Side-chain swaps in a minibinder against a halobacterial PadR domain

A helical phenylalanine, flanked by leucine, methionine and arginine, was the landmark of this site. The target was the transcription regulator PadR N-terminal domain-containing protein from Halobacteria, possibly just one domain of it. The structures and the calls on whether binding rose or fell were all computed, and no experiment checked them.

Target sequence: MAKWLQSGRRRDMCVLLAAAEDGELSGQRLKTRLERRYDTRIEPQSFYGALDALESAGFVVHREDGIADKYSLTEAGEQRLRNQFEWMREALSEES

Starting binder, 63 residues: PSHRERAAAFFAEIREGHEENQRRLAEAERTGLASEEFVAFIKEFLDITQFFLEAFDEAQREQ

In silico complex, binder last:
């Protein structure tokens, strides 16, 4: 429950958007990079379903500019990703 | 702050955490005193942070 970013695809999608130079990626570029990380194909329905979940949670926003589509993290999405990494760092400090 | 500034700051935090945990893993392996759970969690952290660092580097090359 508190570890949505550790359990996979949604976390990695947010990482890719946060790392993008302009802060955004098309759906197709995001999918291609995610498939590269897992070394496997991801069904489009599964991929866009995860992306829709991130949009519904308010972590990602979709913008269409003509025929191009772009996804980016919202301020809430950036903060959620940062908070997850801080939680992990703190957990490791407590285990020492 | 701009996206560029926020991304750079976040990248620096990720790199710092990555390097710290590389050192902690090396010490755990050197001493053999750390629990298997602790070592596994360090390795998970390193995998995730390595992905972030690589994603950032790739984004720069494609621009």
């Amino acid at each position: 429950m508190a570890k949505w970013l550790q359990s996979g695809r949604r976390r990695d999608m947010c990482v890719l958007l946060a790392a993008a130079e302009d802060g955004e990626l098309s759906g197709q570029r995001l999918k291609t990079r995610l498939e590269r990380r897992y070394d496997t194909r991801i069904e489009p329905q599964s991929f866009y379903g995860a992306l829709d979940a991130l949009e519904s949670a308010g972590f990602v926003v979709h913008r269409e500019d003509g025929i191009a589509d772009k996804y980016s993290l919202t301020e809430a999405g950036e903060q959620r990703l940062r908070n997850q990494f801080e939680w992990m760092r703190e957990a490791l400090s407590e285990e020492s | 702050p701009s996206h560029r500034e926020r991304a750079a700051a976040f990248f620096a935090e990720i790199r710092e955490g990555h390097e710290e945990n590389q050192r902690r893993l090396a010490e755990a392996e050197r001493t053999g005193l750390a629990s298997e759970e602790f070592v596994a969690f360090i390795k998970e952290f390193l995998d995730i942070t390595q992905f972030f660092l690589e994603a950032f580097d790739e984004a720069q090359r494609e621009q």

That phenylalanine, target Phe85, met Phe10 and Ile14 from the binder's first helix and Ile48 and Thr49 from its second. The second helix also covered nonpolar patches around target Leu92 and Val15, while acidic binder residues paired with target arginines. Each variant was built on and compared with the working design, meaning the best one so far.

Variant 1. F10Q, I14L and F51W went in together. Phe10 had touched target Leu81, Arg82 and Phe85, Ile14 had met Phe85, and Phe51 had covered Asp12, Val15, Leu16 and Arg37. The variant ranked far worse and could not be placed reliably on the target. Losing the ring at position 10 may have hurt, but no swap was isolated.

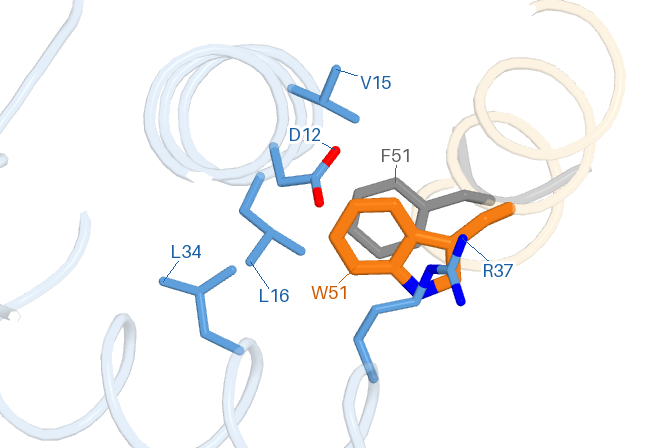
F51W beside target Asp12, Val15, Leu16, Leu34 and Arg37, with the old side chain gray, the new one orange and the target blue. Only one of the repeated predictions is pictured each time, with dashes for its possible hydrogen bonds; the text goes by what most predictions agree on, which may be fewer bonds.

Variant 2. E16H changed a first-helix glutamate that had no lasting target contact. The ranking was essentially unchanged. Histidine found no steady partner either, which probably explained the tie.

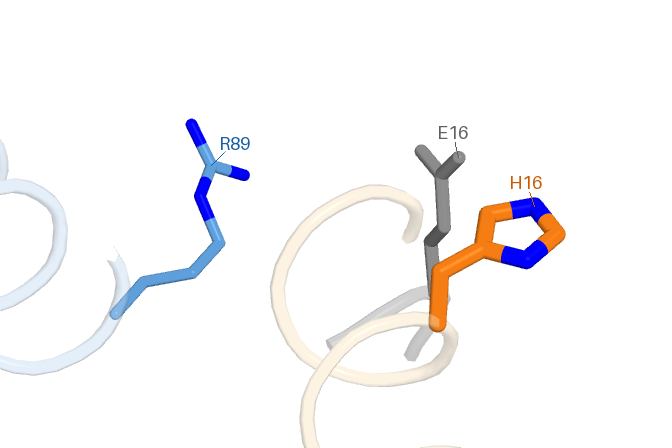
E16H with target Arg89.

Variant 3. F51E put an acid in place of the second-helix ring lying against target Asp12, Val15, Leu16 and Arg37. This was a far poorer predicted binder, with no dependable pose. A carboxylate was probably costly to bury against nonpolar residues and beside the negative Asp12.

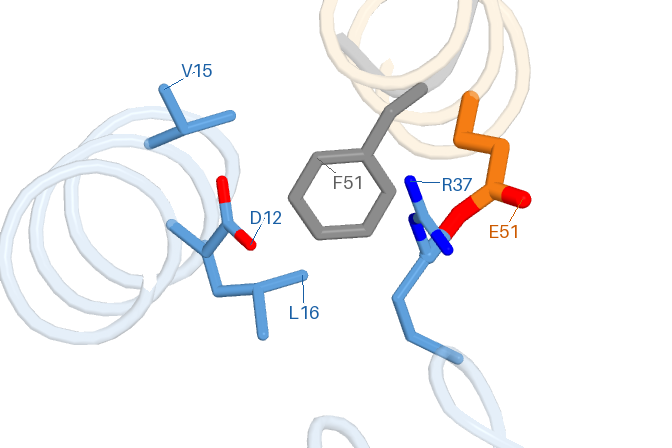
F51E with target Asp12, Val15, Leu16 and Arg37.

Variant 4. F51S replaced the same ring, over the same patch, with a small neutral side chain. It came out about level. Ser51 hydrogen-bonded to target Arg37, perhaps offsetting the lost packing. This suggested that glutamate's problem had been its charge more than the missing ring.

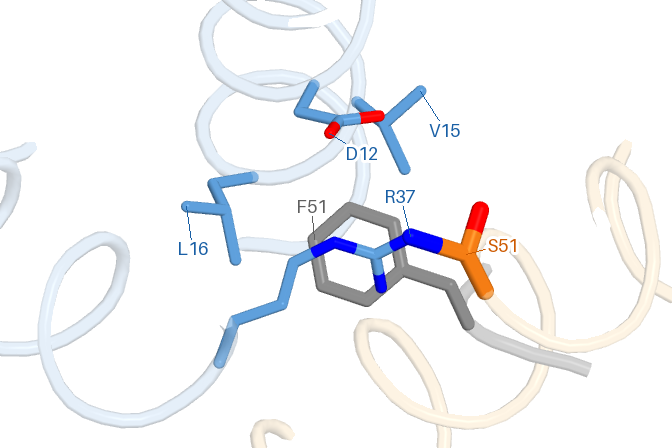
F51S with target Asp12, Val15, Leu16 and Arg37.

Variant 5. E44S removed a second-helix charge with no regular partner on the target. The rank hardly moved. Serine was equally unengaged, so the position seemed to contribute little.

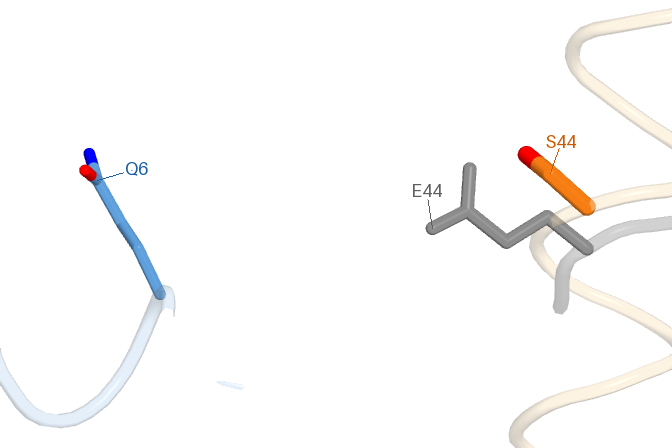
E44S with target Gln6.

Variant 6. I14L, R24D and F52L were combined. Ile14 had touched target Phe85, first-helix Arg24 had leaned on Leu92 and hydrogen-bonded to its backbone, and second-helix Phe52 had touched Val15. The set fell far behind in the prediction. No trustworthy pose remained to show why, though aspartate could not have donated arginine's hydrogen bond.

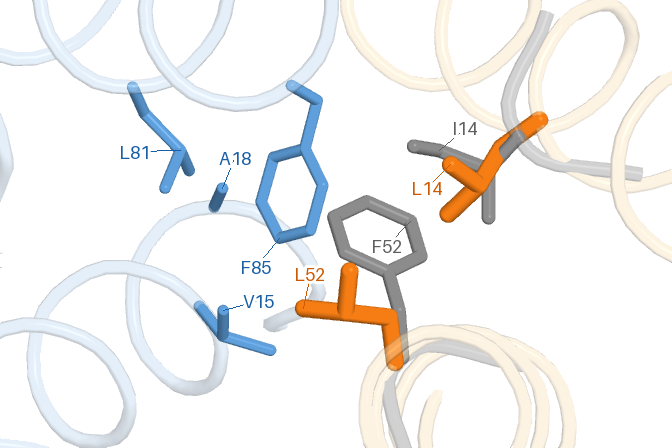
F52L and I14L with target Val15, Ala18, Leu81 and Phe85.

Variant 7. F38Y added a hydroxyl to a second-helix ring touching target Leu92 and Glu95. It ranked about the same. Tyr38 kept only Leu92. Binder Arg24 lost its hydrogen bond while binder Glu20 gained a salt bridge to target Arg89, changes that may have cancelled out.

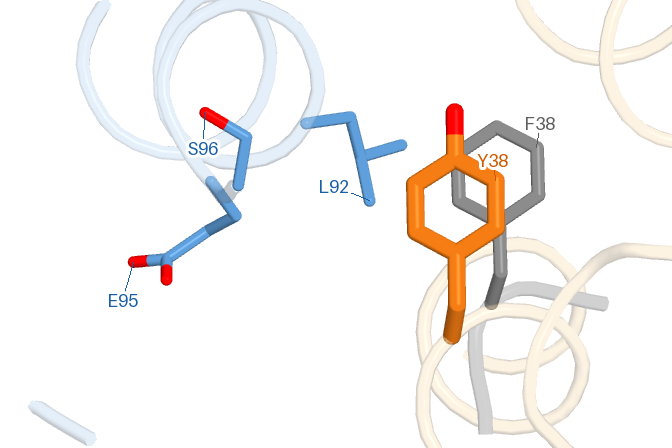
F38Y with target Leu92, Glu95 and Ser96.

Variant 8. I14V trimmed a carbon from a side chain resting on target Phe85. It ranked better and became the working design. Val14 still reached Phe85, binder Glu16 and Glu20 paired with target Arg89, and binder Phe11 met target Ala18. The smaller residue may have let the first helix settle more comfortably, although some of these contacts had also appeared in neutral variants.

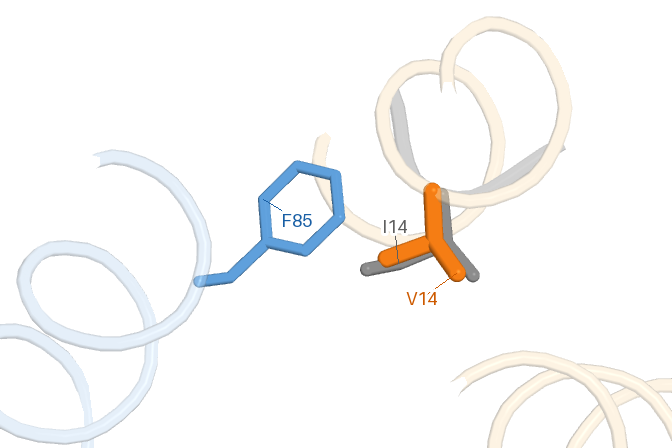
I14V with target Phe85.

Variant 9. F38R, I48L and F56Y all lay in the second helix. In the working design, Phe38 had touched target Glu95, Ile48 had met Arg11 and Met88, and Phe56 had met Ala19. The trio came out ahead in the prediction and was carried forward. Leu48 and Tyr56 kept the same partners, while Arg38 took over from binder Arg24 in hydrogen-bonding to the backbone of target Leu92. Arginine plausibly suited the target's acidic tail, but the credit could not be divided.

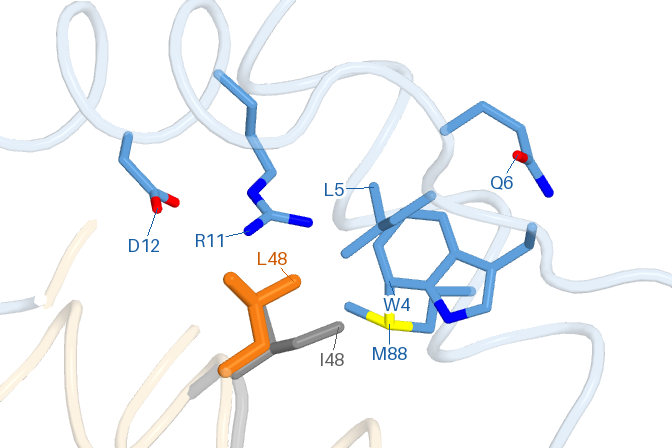
I48L with target Trp4, Leu5, Gln6, Arg11, Asp12 and Met88.

Variant 10. E16Q, F51W and E62Y came as a set. Glu16 had paired with target Arg89, Phe51 had covered the Val15 patch, and second-helix Glu62 had paired with Arg29 and Arg33. The result was roughly a tie. Trp51 extended to target Leu34, Gln16 only grazed Arg89, and Tyr62 lay against Arg33 and hydrogen-bonded to Arg36. Added packing may have balanced lost charge pairs. Tryptophan was tolerated here, making it a less likely sole culprit in variant 1.

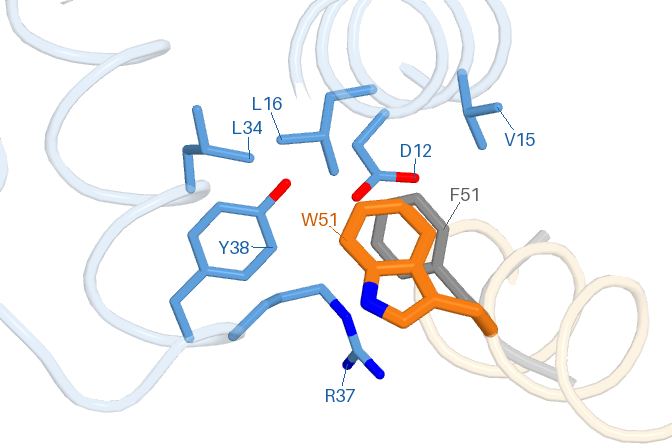
F51W with target Asp12, Val15, Leu16, Leu34, Arg37 and Tyr38.

Variant 11. R38K exchanged the arginine bonded to the backbone of target Leu92 for another cation. Predicted binding stayed about the same. Lys38 kept that bond and paired with target Glu95, so either long, positive side chain appeared to serve.

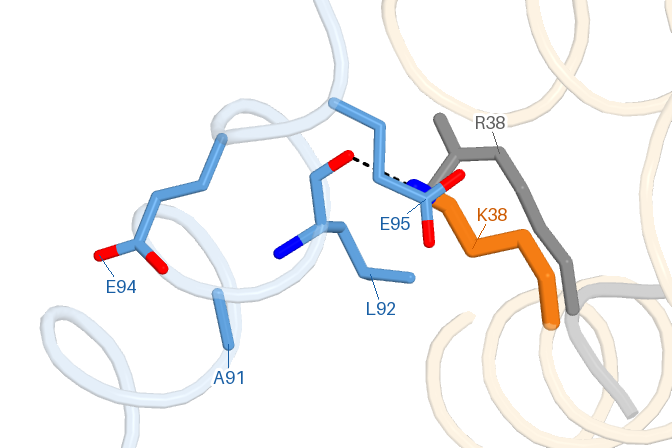
R38K with target Ala91, Leu92, Glu94 and Glu95.

Variant 12. A59L enlarged a residue late in the second helix that sat against target Ala20. The swap was expected to reduce affinity. Leu59 reached target Leu16, Ala19, Ala20, Leu25 and Arg33, so the contacts alone did not explain the drop. Crowding at a close approach was one possibility.

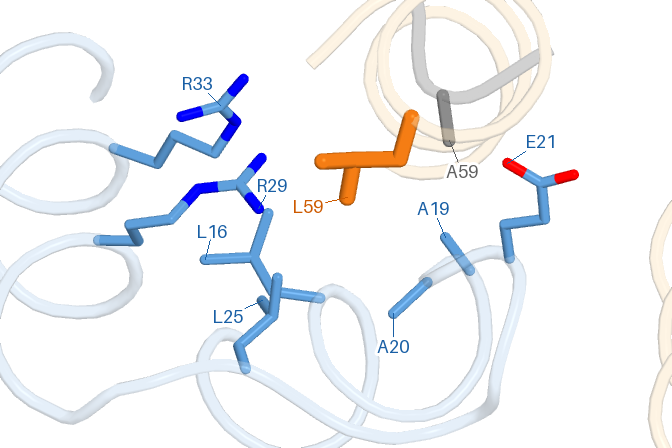
A59L with target Leu16, Ala19, Ala20, Leu25 and Arg33.

Variant 13. F11I replaced a first-helix ring that touched target Ala18 and Ala19. It ranked higher and joined the working design. Ile11 had no persistent target contact, and the salt bridges to target Arg89 disappeared, but binder Arg24 and Ile42 now met target Leu92, and binder Phe41 met Trp87. Removing bulk may have improved the seating at that end of the site.

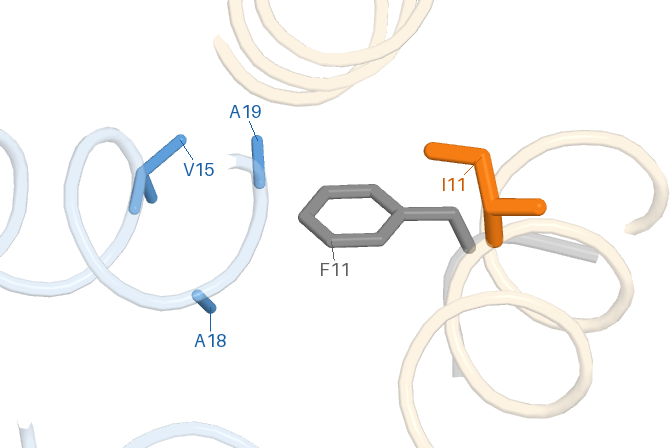
F11I with target Val15, Ala18 and Ala19.

Variant 14. R24L took the charge off a side chain resting on target Leu92. The ranking held steady. Leu24 kept that contact, suggesting that a nonpolar surface was enough here, although binder Arg38 lost its salt bridge to target Glu95.

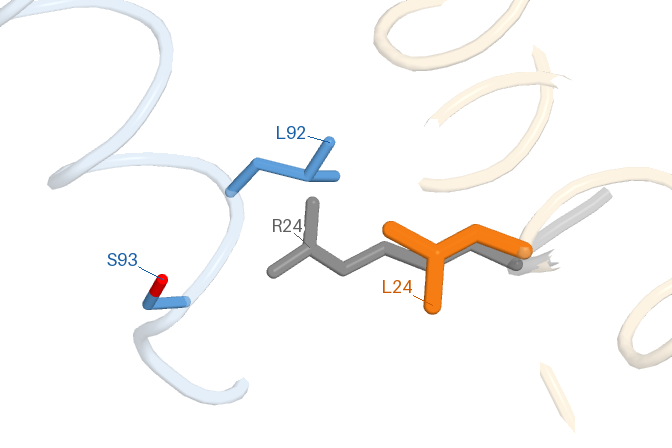
R24L with target Leu92 and Ser93.

Variant 15. F10L, R38K and F51G were made together. Phe10 had touched target Leu81, Arg82 and Phe85, Arg38 had held Leu92 and Glu95, and Phe51 had covered the Val15 patch. The variant ranked lower. Leu10 only brushed Arg82 and Phe85, Gly51 offered just a backbone hydrogen bond to target Arg37, and Lys38 kept its partners but not the hydrogen bond. Since R38K alone had been neutral earlier, thinner packing at positions 10 and 51 was the likelier cause.

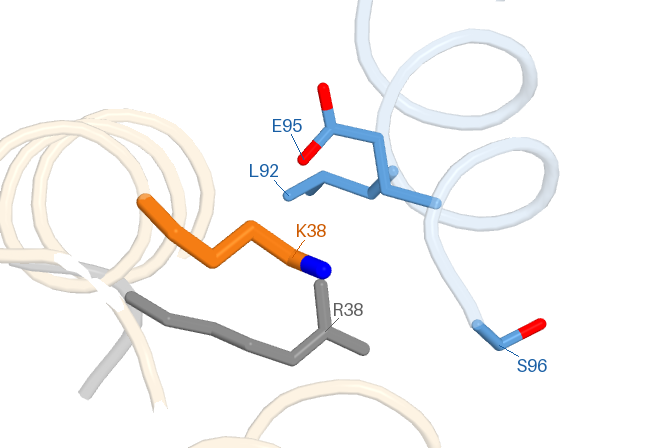
R38K with target Leu92, Glu95 and Ser96.

Variant 16. V14I, N21I and R38L spanned both helices. Val14 had lightly touched target Phe85, Asn21 had skimmed Leu92, and Arg38 had bonded to the Leu92 backbone and to Glu95. This combination ranked far lower. Ile14 met target Leu81 and Phe85, Ile21 met Met88, Arg89 and Leu92, and Leu38 met Trp87, Ala91 and Glu95. The binder shifted, and its Phe10 left target Phe85. Extra bulk and lost polar bonds may both have contributed.

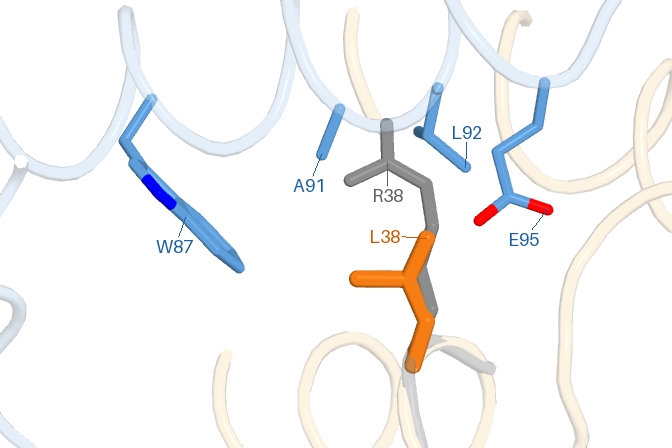
R38L with target Trp87, Ala91, Leu92 and Glu95, the old binder overlaid on the new pose.

The best design overall was variant 13, carrying F11I, I14V, F38R, I48L and F56Y. It ranked far better than the start, with a confidently modelled interface.

Final binder: PSHRERAAAFIAEVREGHEENQRRLAEAERTGLASEERVAFIKEFLDLTQFFLEAYDEAQREQ

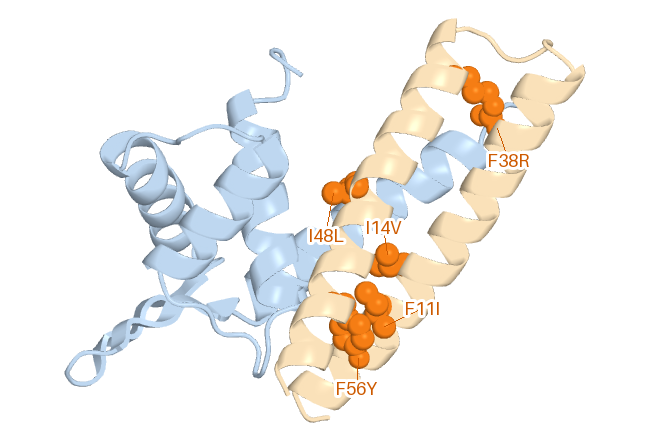
The final complex, with the target pale blue, the binder pale orange and the side chains that differ from the start as orange spheres.

For this target, the predictions favored a nonpolar core edged with charge. Binder Phe10, Phe45, Leu48, Thr49 and Phe52 surrounded target Phe85, while binder Phe41 and Ile42 covered target Leu92. Binder Glu13, Asp47, Glu58 and Glu62 paired with target arginines, and binder Arg6 with target Glu78. None of these positions was swapped alone, so their roles rested mainly on the modelled contacts.

Elsewhere on the binder, the predictions favored modest size: isoleucine over phenylalanine at 11, valine over isoleucine at 14, and alanine over leucine at 59. Position 38 took arginine or lysine, 24 took arginine or leucine, and 51 took an aromatic ring or serine. The things to avoid were an acid at 51 near target Asp12, extra bulk at 59 and, on the weaker evidence of combined swaps, losing the Phe10 ring or enlarging the nonpolar side chain at 14 while making 21 and 38 hydrophobic.